The target is a helix-turn-helix protein from Posidoniimonas corsicana: MAREAEMDEQEAAFADKVRQLMQEQGKSQIELGEQMGVSQSAISNMLSRKCRPQRRTIDRAAEALGVPPTDLWPSYCSDDDSE

The binder is a nanobody, which starts as: QVQLQESGGGLVQAGGSLRLSCAASGSISSIKAMGWYRQAPGKEREFVAGINRVGGTIYADSVKGRFTISRDNAKNTVYLQMNSLKPEDTAVYYCAVLDEGTRFYELRNAEAAAYWGQGTQVTVSS

Predicted starting complex, target first:
Amino acid sequence: MAREAEMDEQEAAFADKVRQLMQEQGKSQIELGEQMGVSQSAISNMLSRKCRPQRRTIDRAAEALGVPPTDLWPSYCSDDDSE
Amino acid sequence: QVQLQESGGGLVQAGGSLRLSCAASGSISSIKAMGWYRQAPGKEREFVAGINRVGGTIYADSVKGRFTISRDNAKNTVYLQMNSLKPEDTAVYYCAVLDEGTRFYELRNAEAAAYWGQGTQVTVSS
């Protein structure tokens, strides 16, 4: 329960930060999708906060938006979910 | 090894435009991102703009809205379109690259660059 609520908050923060950077850069969902190698619908799902982003997704978004991955997901440099 | 060839510098009046080019050759498959830096006399080299392999861009606050970086992947060439030039833009402009061991956001820090061009002079007169 508390762990799931904390994940929902981190997922919402991820989506909010990505949207903020897109707005600052004038970047559309189509453009971000092209830069991440995914469809616009995949970007829409990512921004809808429906699931925890995979490490690969965080990495690709950080690369496309030009920010450290920890700006999008503060625990990125920690061990993966195997712990 | 990566070789960088810069061109497009020159003298321009304030309010004018210039377009810089930087062509990369050599071990280009290792290039993660390319960027522009500038160094005015008596000042430290500062970041101007960067672009990565997927088209993501970052800009220094001082040039946002006036400068545009772009890339021609087929030619392994980056361009810096410089509009609304001001005397404070006067500097030697350097092209630089990151290799695969460095993340794109690190371009903001000149110490992260792996290879440098020789520089091209941009002079903006009032």
């Amino acid at each position: 329960m508390a762990r799931e609520a904390e994940m929902d908050e981190q997922e919402a923060a991820f989506a909010d930060k990505v949207r903020q950077l897109m707005q600052e850069q004038g970047k559309s969902q189509i453009e971000l999708g092209e830069q991440m190698g995914v469809s616009q619908s995949a970007i829409s799902n990512m921004l809808s906060r429906k699931c925890r982003p995979q490490r690969r997704t965080i990495d690709r978004a950080a690369e496309a938006l030009g920010v450290p991955p920890t700006d999008l997901w503060p625990s990125y440099c920690s061990d993966d979910d195997s712990e | 090894q990566v070789q960088l060839q810069e061109s497009g510098g020159g003298l321009v009046q304030a309010g004018g435009s210039l377009r810089l080019s930087c062509a990369a050759s050599g071990s280009i498959s290792s290039i993660k991102a390319m960027g522009w830096y500038r160094q005015a006399p008596g000042k430290e080299r500062e970041f101007v703009a960067g672009i990565n392999r997927v088209g993501g861009t970052i800009y220094a606050d001082s040039v946002k809205g006036r400068f545009t970086i772009s890339r021609d992947n087929a030619k392994n060439t980056v361009y810096l379109q410089m509009n609304s030039l001001k005397p404070e833009d006067t500097a030697v402009y350097y092209c630089a690259v990151l290799d695969e061991g460095t993340r794109f956001y690190e371009l903001r820090n000149a110490e992260a660059a792996a290879y440098w061009g020789q520089g091209t002079q941009v002079t903006v007169s009032s």

Numbering runs sequentially along each chain. The site combines the target's helical residues Q35, D59, E63, A64 and P69 with its loop residues K27, G66, V67, P68 and Y76. Every structure and binding effect here is computed, not measured at the bench.

In the starting binder's CDR2, N52 hydrogen-bonds to the backbone of target E63, V54 and G55 meet Q35, and I58 rests against G66. In CDR3, R103 forms a salt bridge with target D59, lies against P69 and hydrogen-bonds to Y76. Binder F104 covers target E63 and G66, Y105 covers V67 and P68, and R108 hydrogen-bonds to the G66 backbone.

The first mutant combines G to L at position 55 with G to A at position 56, and it should come out ahead of the starting binder. In CDR2, position 55 gives up its backbone hydrogen bond to target Q35 and now only grazes that residue. Position 56, which brushed target K27, Q35 and A64, settles against A64. A methyl group suits that small nonpolar neighbour, and replacing glycines may steady the loop, but neither substitution can take the credit alone. This becomes the working design.

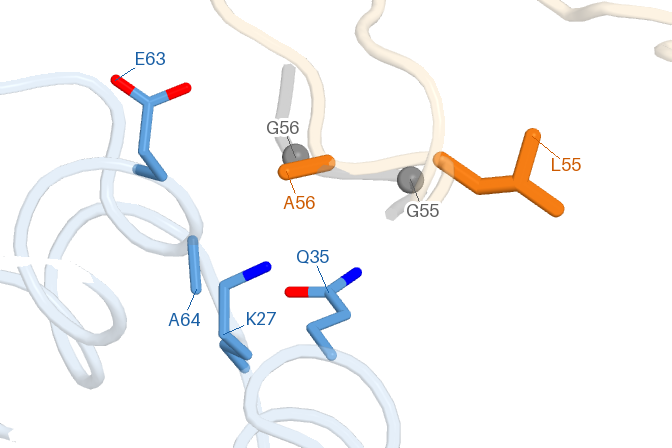
G to L at position 55 and G to A at position 56, with target K27, Q35, E63 and A64; old side chains are gray, new ones orange and target residues blue. Throughout, dashed lines are the polar contacts of just the one model drawn; the discussion ignores those that don't recur across predictions.

Changing E to S at position 100 is expected to leave affinity about where it is. Neither side chain at this CDR3 position holds a steady contact with the target, so the charge seems dispensable. The working design keeps E100.

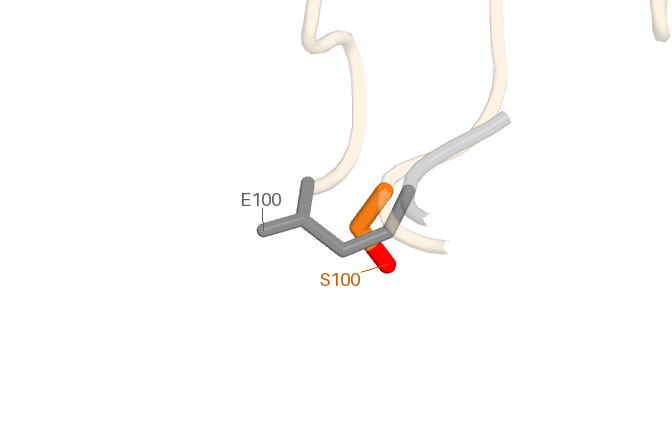
E to S at position 100, with no target residue close enough to draw.

Pairing K to R at position 32 with V to G at position 54 severely compromises predicted affinity. In the working design, K32 in CDR1 forms a salt bridge with target E63, and V54 leans on Q35. The mutant cannot be placed reliably on the target. Arginine keeps the charge in a different shape and glycine removes the packing side chain, so either could be responsible.

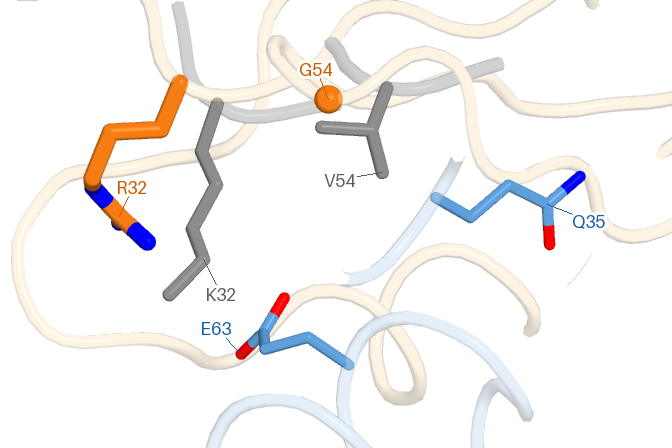
K to R at position 32 and V to G at position 54, with target Q35 and E63.

If F to L at position 104 is tested, it should fall behind the working design. Leucine keeps the backbone hydrogen bond to target E63 but loses the ring's packing against E63 and G66. Binder N52 gains a hydrogen bond to E63, while the K32 salt bridge and the hydrogen bonds from R103 to target Y76 and from R108 to G66 disappear. The flat ring probably helps seat its neighbours too.

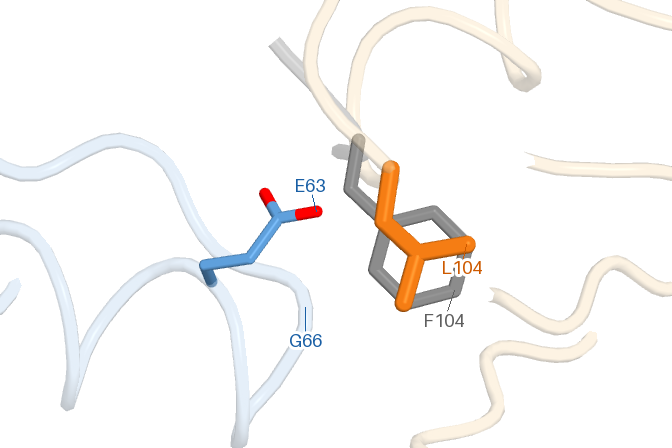
F to L at position 104, with target E63 and G66.

Substituting A to S at position 112 is expected to leave affinity intact. This CDR3 residue has no lasting target contact before or after, and the added hydroxyl brings no evident benefit. A112 stays.

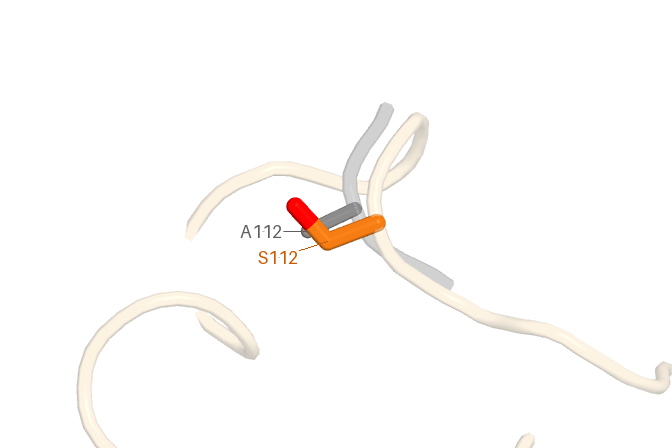
A to S at position 112, with no target residue near enough to show.

The Y to M substitution at position 105 sharply reduces predicted affinity. Tyrosine lies across target V67 and P68, and with methionine no dependable binding mode emerges. Aromatic rings stack well on proline, and a flexible thioether presumably cannot supply the same broad face.

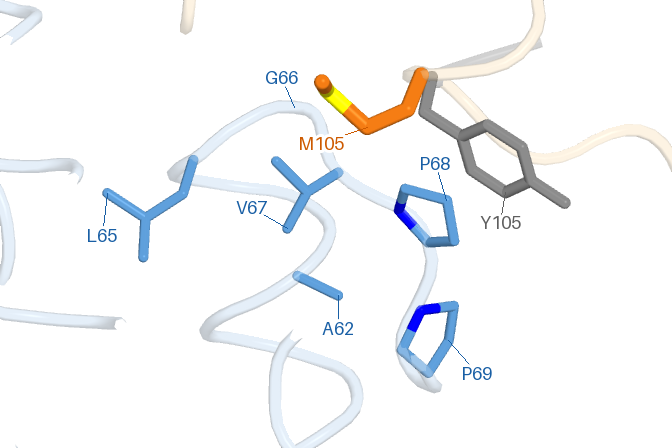
Y to M at position 105, laid onto the earlier design's pose, with target A62, L65, G66, V67, P68 and P69.

With E to L at position 106, the binder should outperform the working design. Neither residue steadily touches the target, so the contacts do not explain the gain. Leucine might favour a useful CDR3 conformation, or losing a negative charge might help near an acidic site. L106 is carried forward.

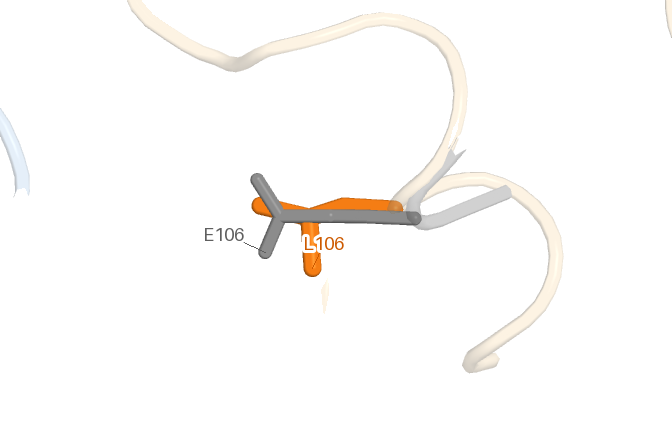
E to L at position 106, with no target residue within drawing range.

Changing I to T at position 28 is expected to make little difference to affinity. This CDR1 position makes no stable target contact with either the hydrophobic or the more polar side chain. The working design retains I28.

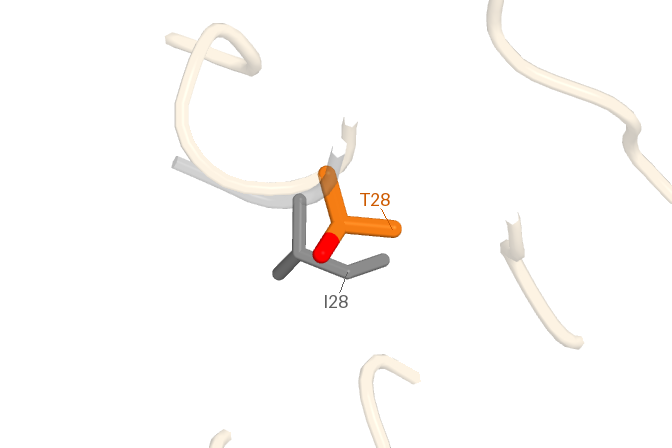
I to T at position 28, with no target residue close enough to draw.

F to L at position 104, now alongside L106, heavily compromises predicted affinity. Again the backbone hydrogen bond to target E63 survives and binder N52 gains a bond to E63, but the packing against E63 and G66 goes. So do the K32 salt bridge and the R108 bond to the target backbone. In both backgrounds, leucine appears unable to stand in for the ring.

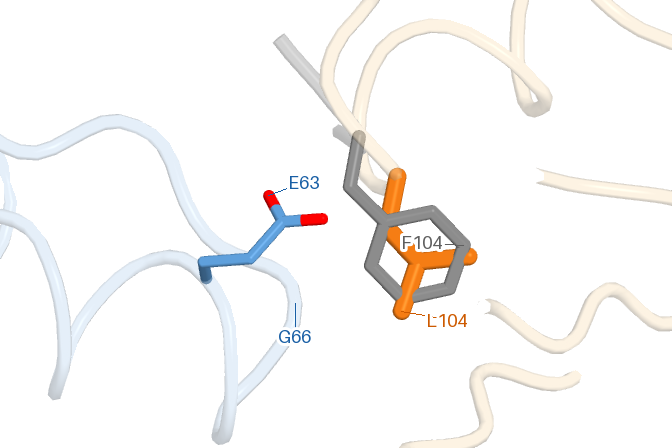
F to L at position 104, with target E63 and G66.

If K to G at position 32 is tested, it should come out ahead of the working design. The salt bridge with target E63 is lost, and glycine makes no steady contact in its place, so the contacts offer no explanation. Exposed salt bridges often repay little of the cost of desolvating and ordering a long side chain, which may apply here. G32 joins the working design.

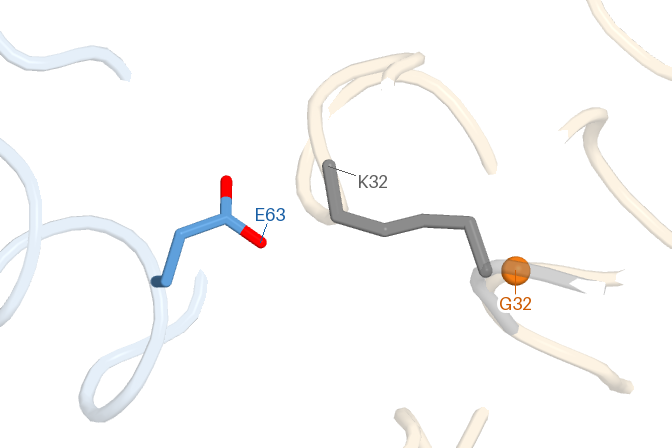
K to G at position 32, with target E63.

The substitution F to Y at position 104 is expected to lower affinity greatly. Tyrosine preserves both the backbone bond to target E63 and the packing against E63 and G66. Binder N52 gains a hydrogen bond to E63 and Y105 gains contact with G66, but R108 loses its bond to the G66 backbone. Those shifts hardly account for so large a drop, though the hydroxyl may be awkward to accommodate. Aromatic character alone seems insufficient.

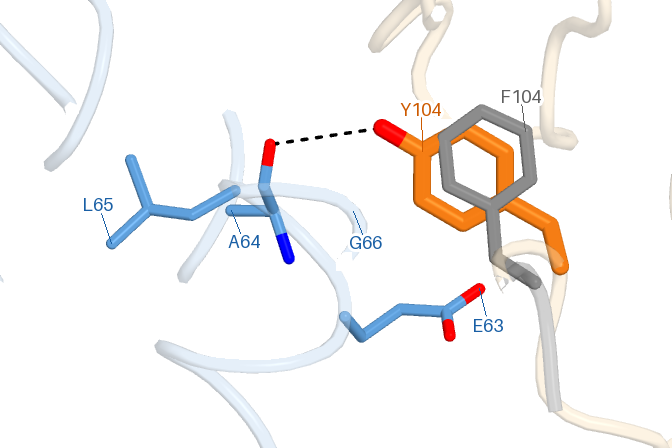
F to Y at position 104, with target E63, A64, L65 and G66.

V to Y at position 54 cuts predicted affinity steeply. Valine sits against target Q35, whereas the much larger tyrosine only skims it. Binder Y105 picks up contact with target G66, but N52 and R108 lose their hydrogen bonds to the backbones of E63 and G66. The bulky ring likely nudges the binder out of register.

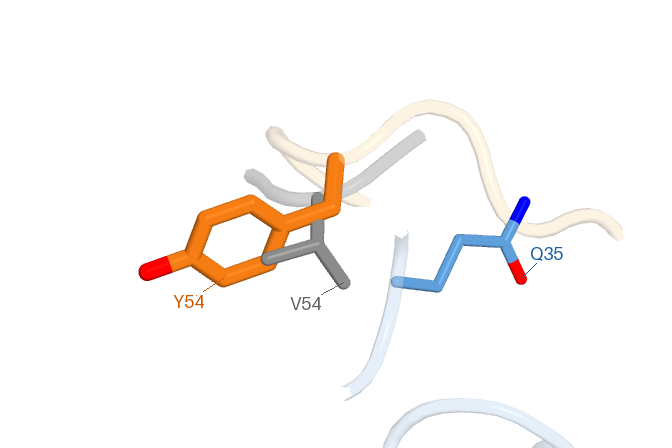
V to Y at position 54, with target Q35.

A mutant with N to D at position 52 should land far behind the working design. Asparagine hydrogen-bonds to the backbone of target E63, and with aspartate the complex has no trustworthy arrangement. Although similar in size, aspartate cannot donate a hydrogen bond from its side chain and brings negative charge toward a glutamate.

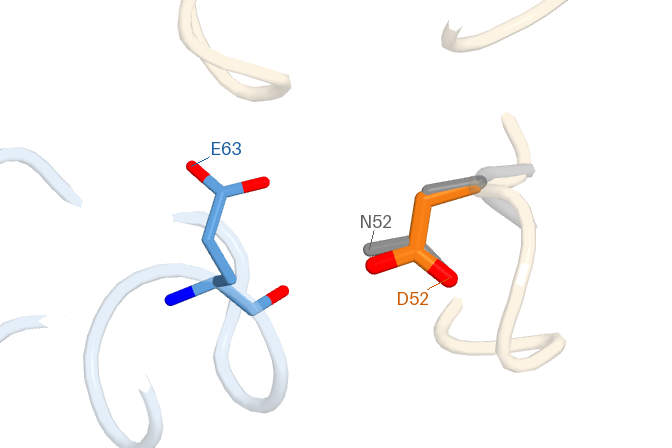
N to D at position 52, laid onto the earlier design's pose, with target E63.

N to K at position 52 is expected to weaken binding drastically as well. A positive charge might seem a match for target E63, yet the binder again finds no convincing placement. Asparagine's bond is to the backbone, and lysine is probably too long to reproduce it. With both charges disfavoured, the position appears to need a short, neutral donor.

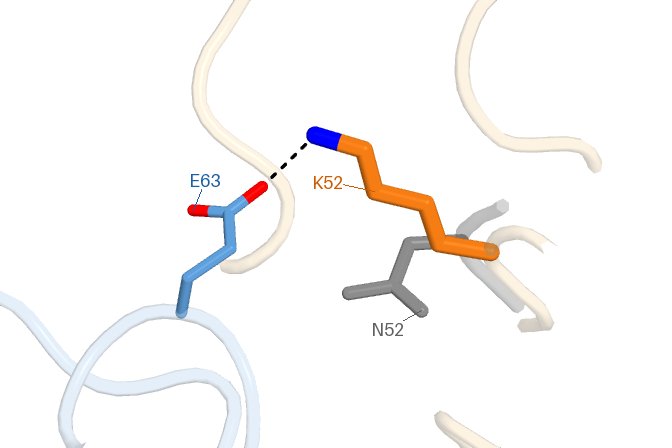
N to K at position 52, with target E63.

Combining L to G at position 55 with A to P at position 114 lowers predicted affinity. The restored glycine only brushes target Q35, as leucine does, and CDR3 position 114 has no steady target contact either way. The contacts leave the loss unexplained. A looser CDR2 or a proline-constrained CDR3 could each contribute, and the working design keeps L55 and A114.

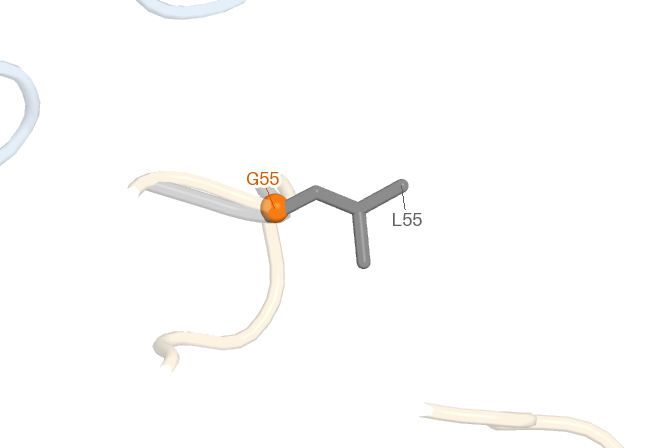
L to G at position 55, with no target residue near enough to show.

If R to T at position 108 is tested, it should trail the working design. Arginine reaches the backbone of target G66 with a hydrogen bond, while threonine makes no lasting contact. It is probably too short to span that gap.

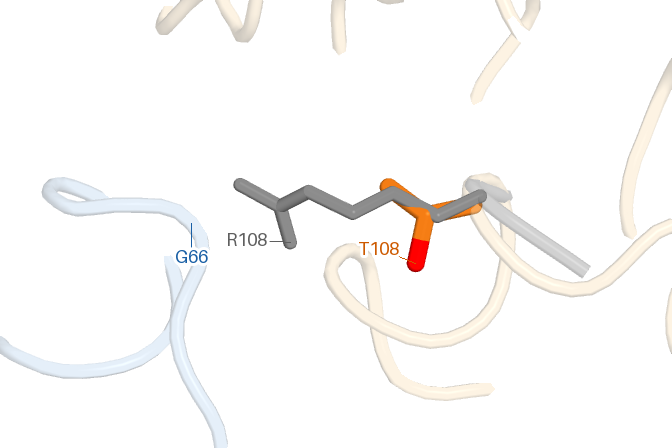
R to T at position 108, with target G66.

Changing Y to V at position 105 is expected to lower affinity severely. Tyrosine's contact with target V67 and P68 gives way to a complex that cannot be modelled with any certainty. Valine, like methionine, is hydrophobic, which suggests that this patch needs the ring's size and shape.

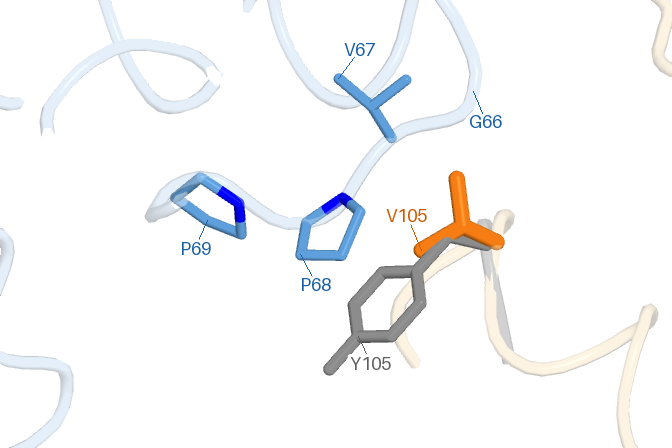
Y to V at position 105, laid onto the earlier design's pose, with target G66, V67, P68 and P69.

The I to P substitution at position 58 badly compromises predicted affinity. Isoleucine only lightly touches target G66 in the working design, yet the mutant has no reliable docking position. The cause is more likely structural, since proline removes a backbone NH and could distort the strand leaving CDR2.

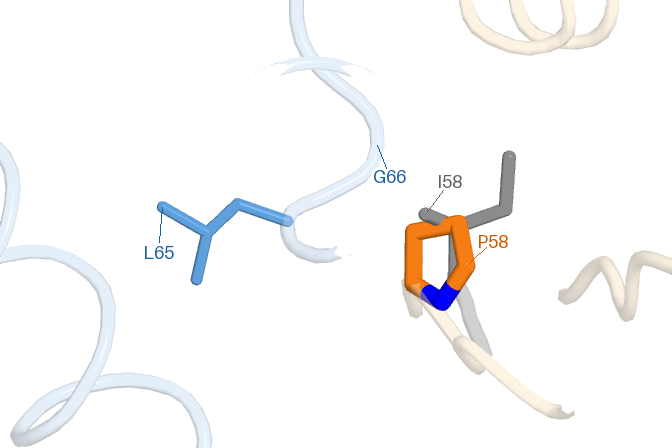
I to P at position 58, with target L65 and G66.

The best design overall therefore carries G32, L55, A56 and L106. It is predicted to bind far better than the starting nanobody, with a confidently modelled interface, and its sequence is: QVQLQESGGGLVQAGGSLRLSCAASGSISSIGAMGWYRQAPGKEREFVAGINRVLATIYADSVKGRFTISRDNAKNTVYLQMNSLKPEDTAVYYCAVLDEGTRFYLLRNAEAAAYWGQGTQVTVSS

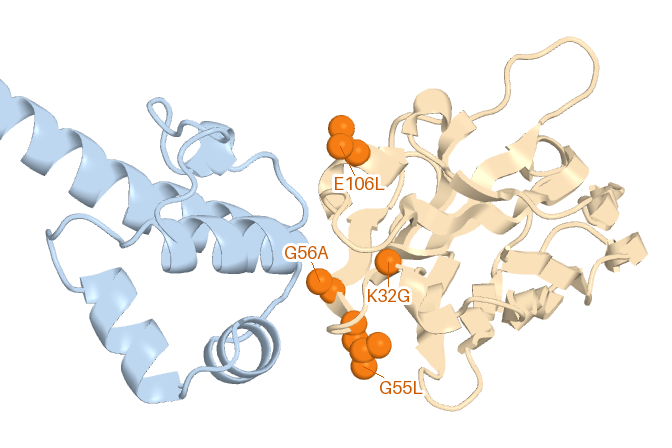
The whole final complex, with the target pale blue, the binder pale orange and side chains that differ from the start as orange spheres.

For this target, the predictions favour a binder that fits closely along the stretch from E63 to P69. In CDR3, that means phenylalanine at 104 over target E63 and G66, tyrosine at 105 over V67 and P68, and a long donor such as arginine at 108 to reach the G66 backbone. Binder R103 engages target D59, P69 and Y76, though it is never varied. In CDR2, they favour neutral asparagine at 52 for the E63 backbone, compact valine at 54 against Q35, and the L55 and A56 pair, with the alanine against target A64. Glycine at 32 and leucine at 106 help without steady contact, so a salt bridge from position 32 to E63 is unnecessary. The predictions argue against aspartate or lysine at 52, a bulky ring at 54, proline at 58, a short side chain at 108, losing either ring at 104 or 105, and even adding a hydroxyl to F104.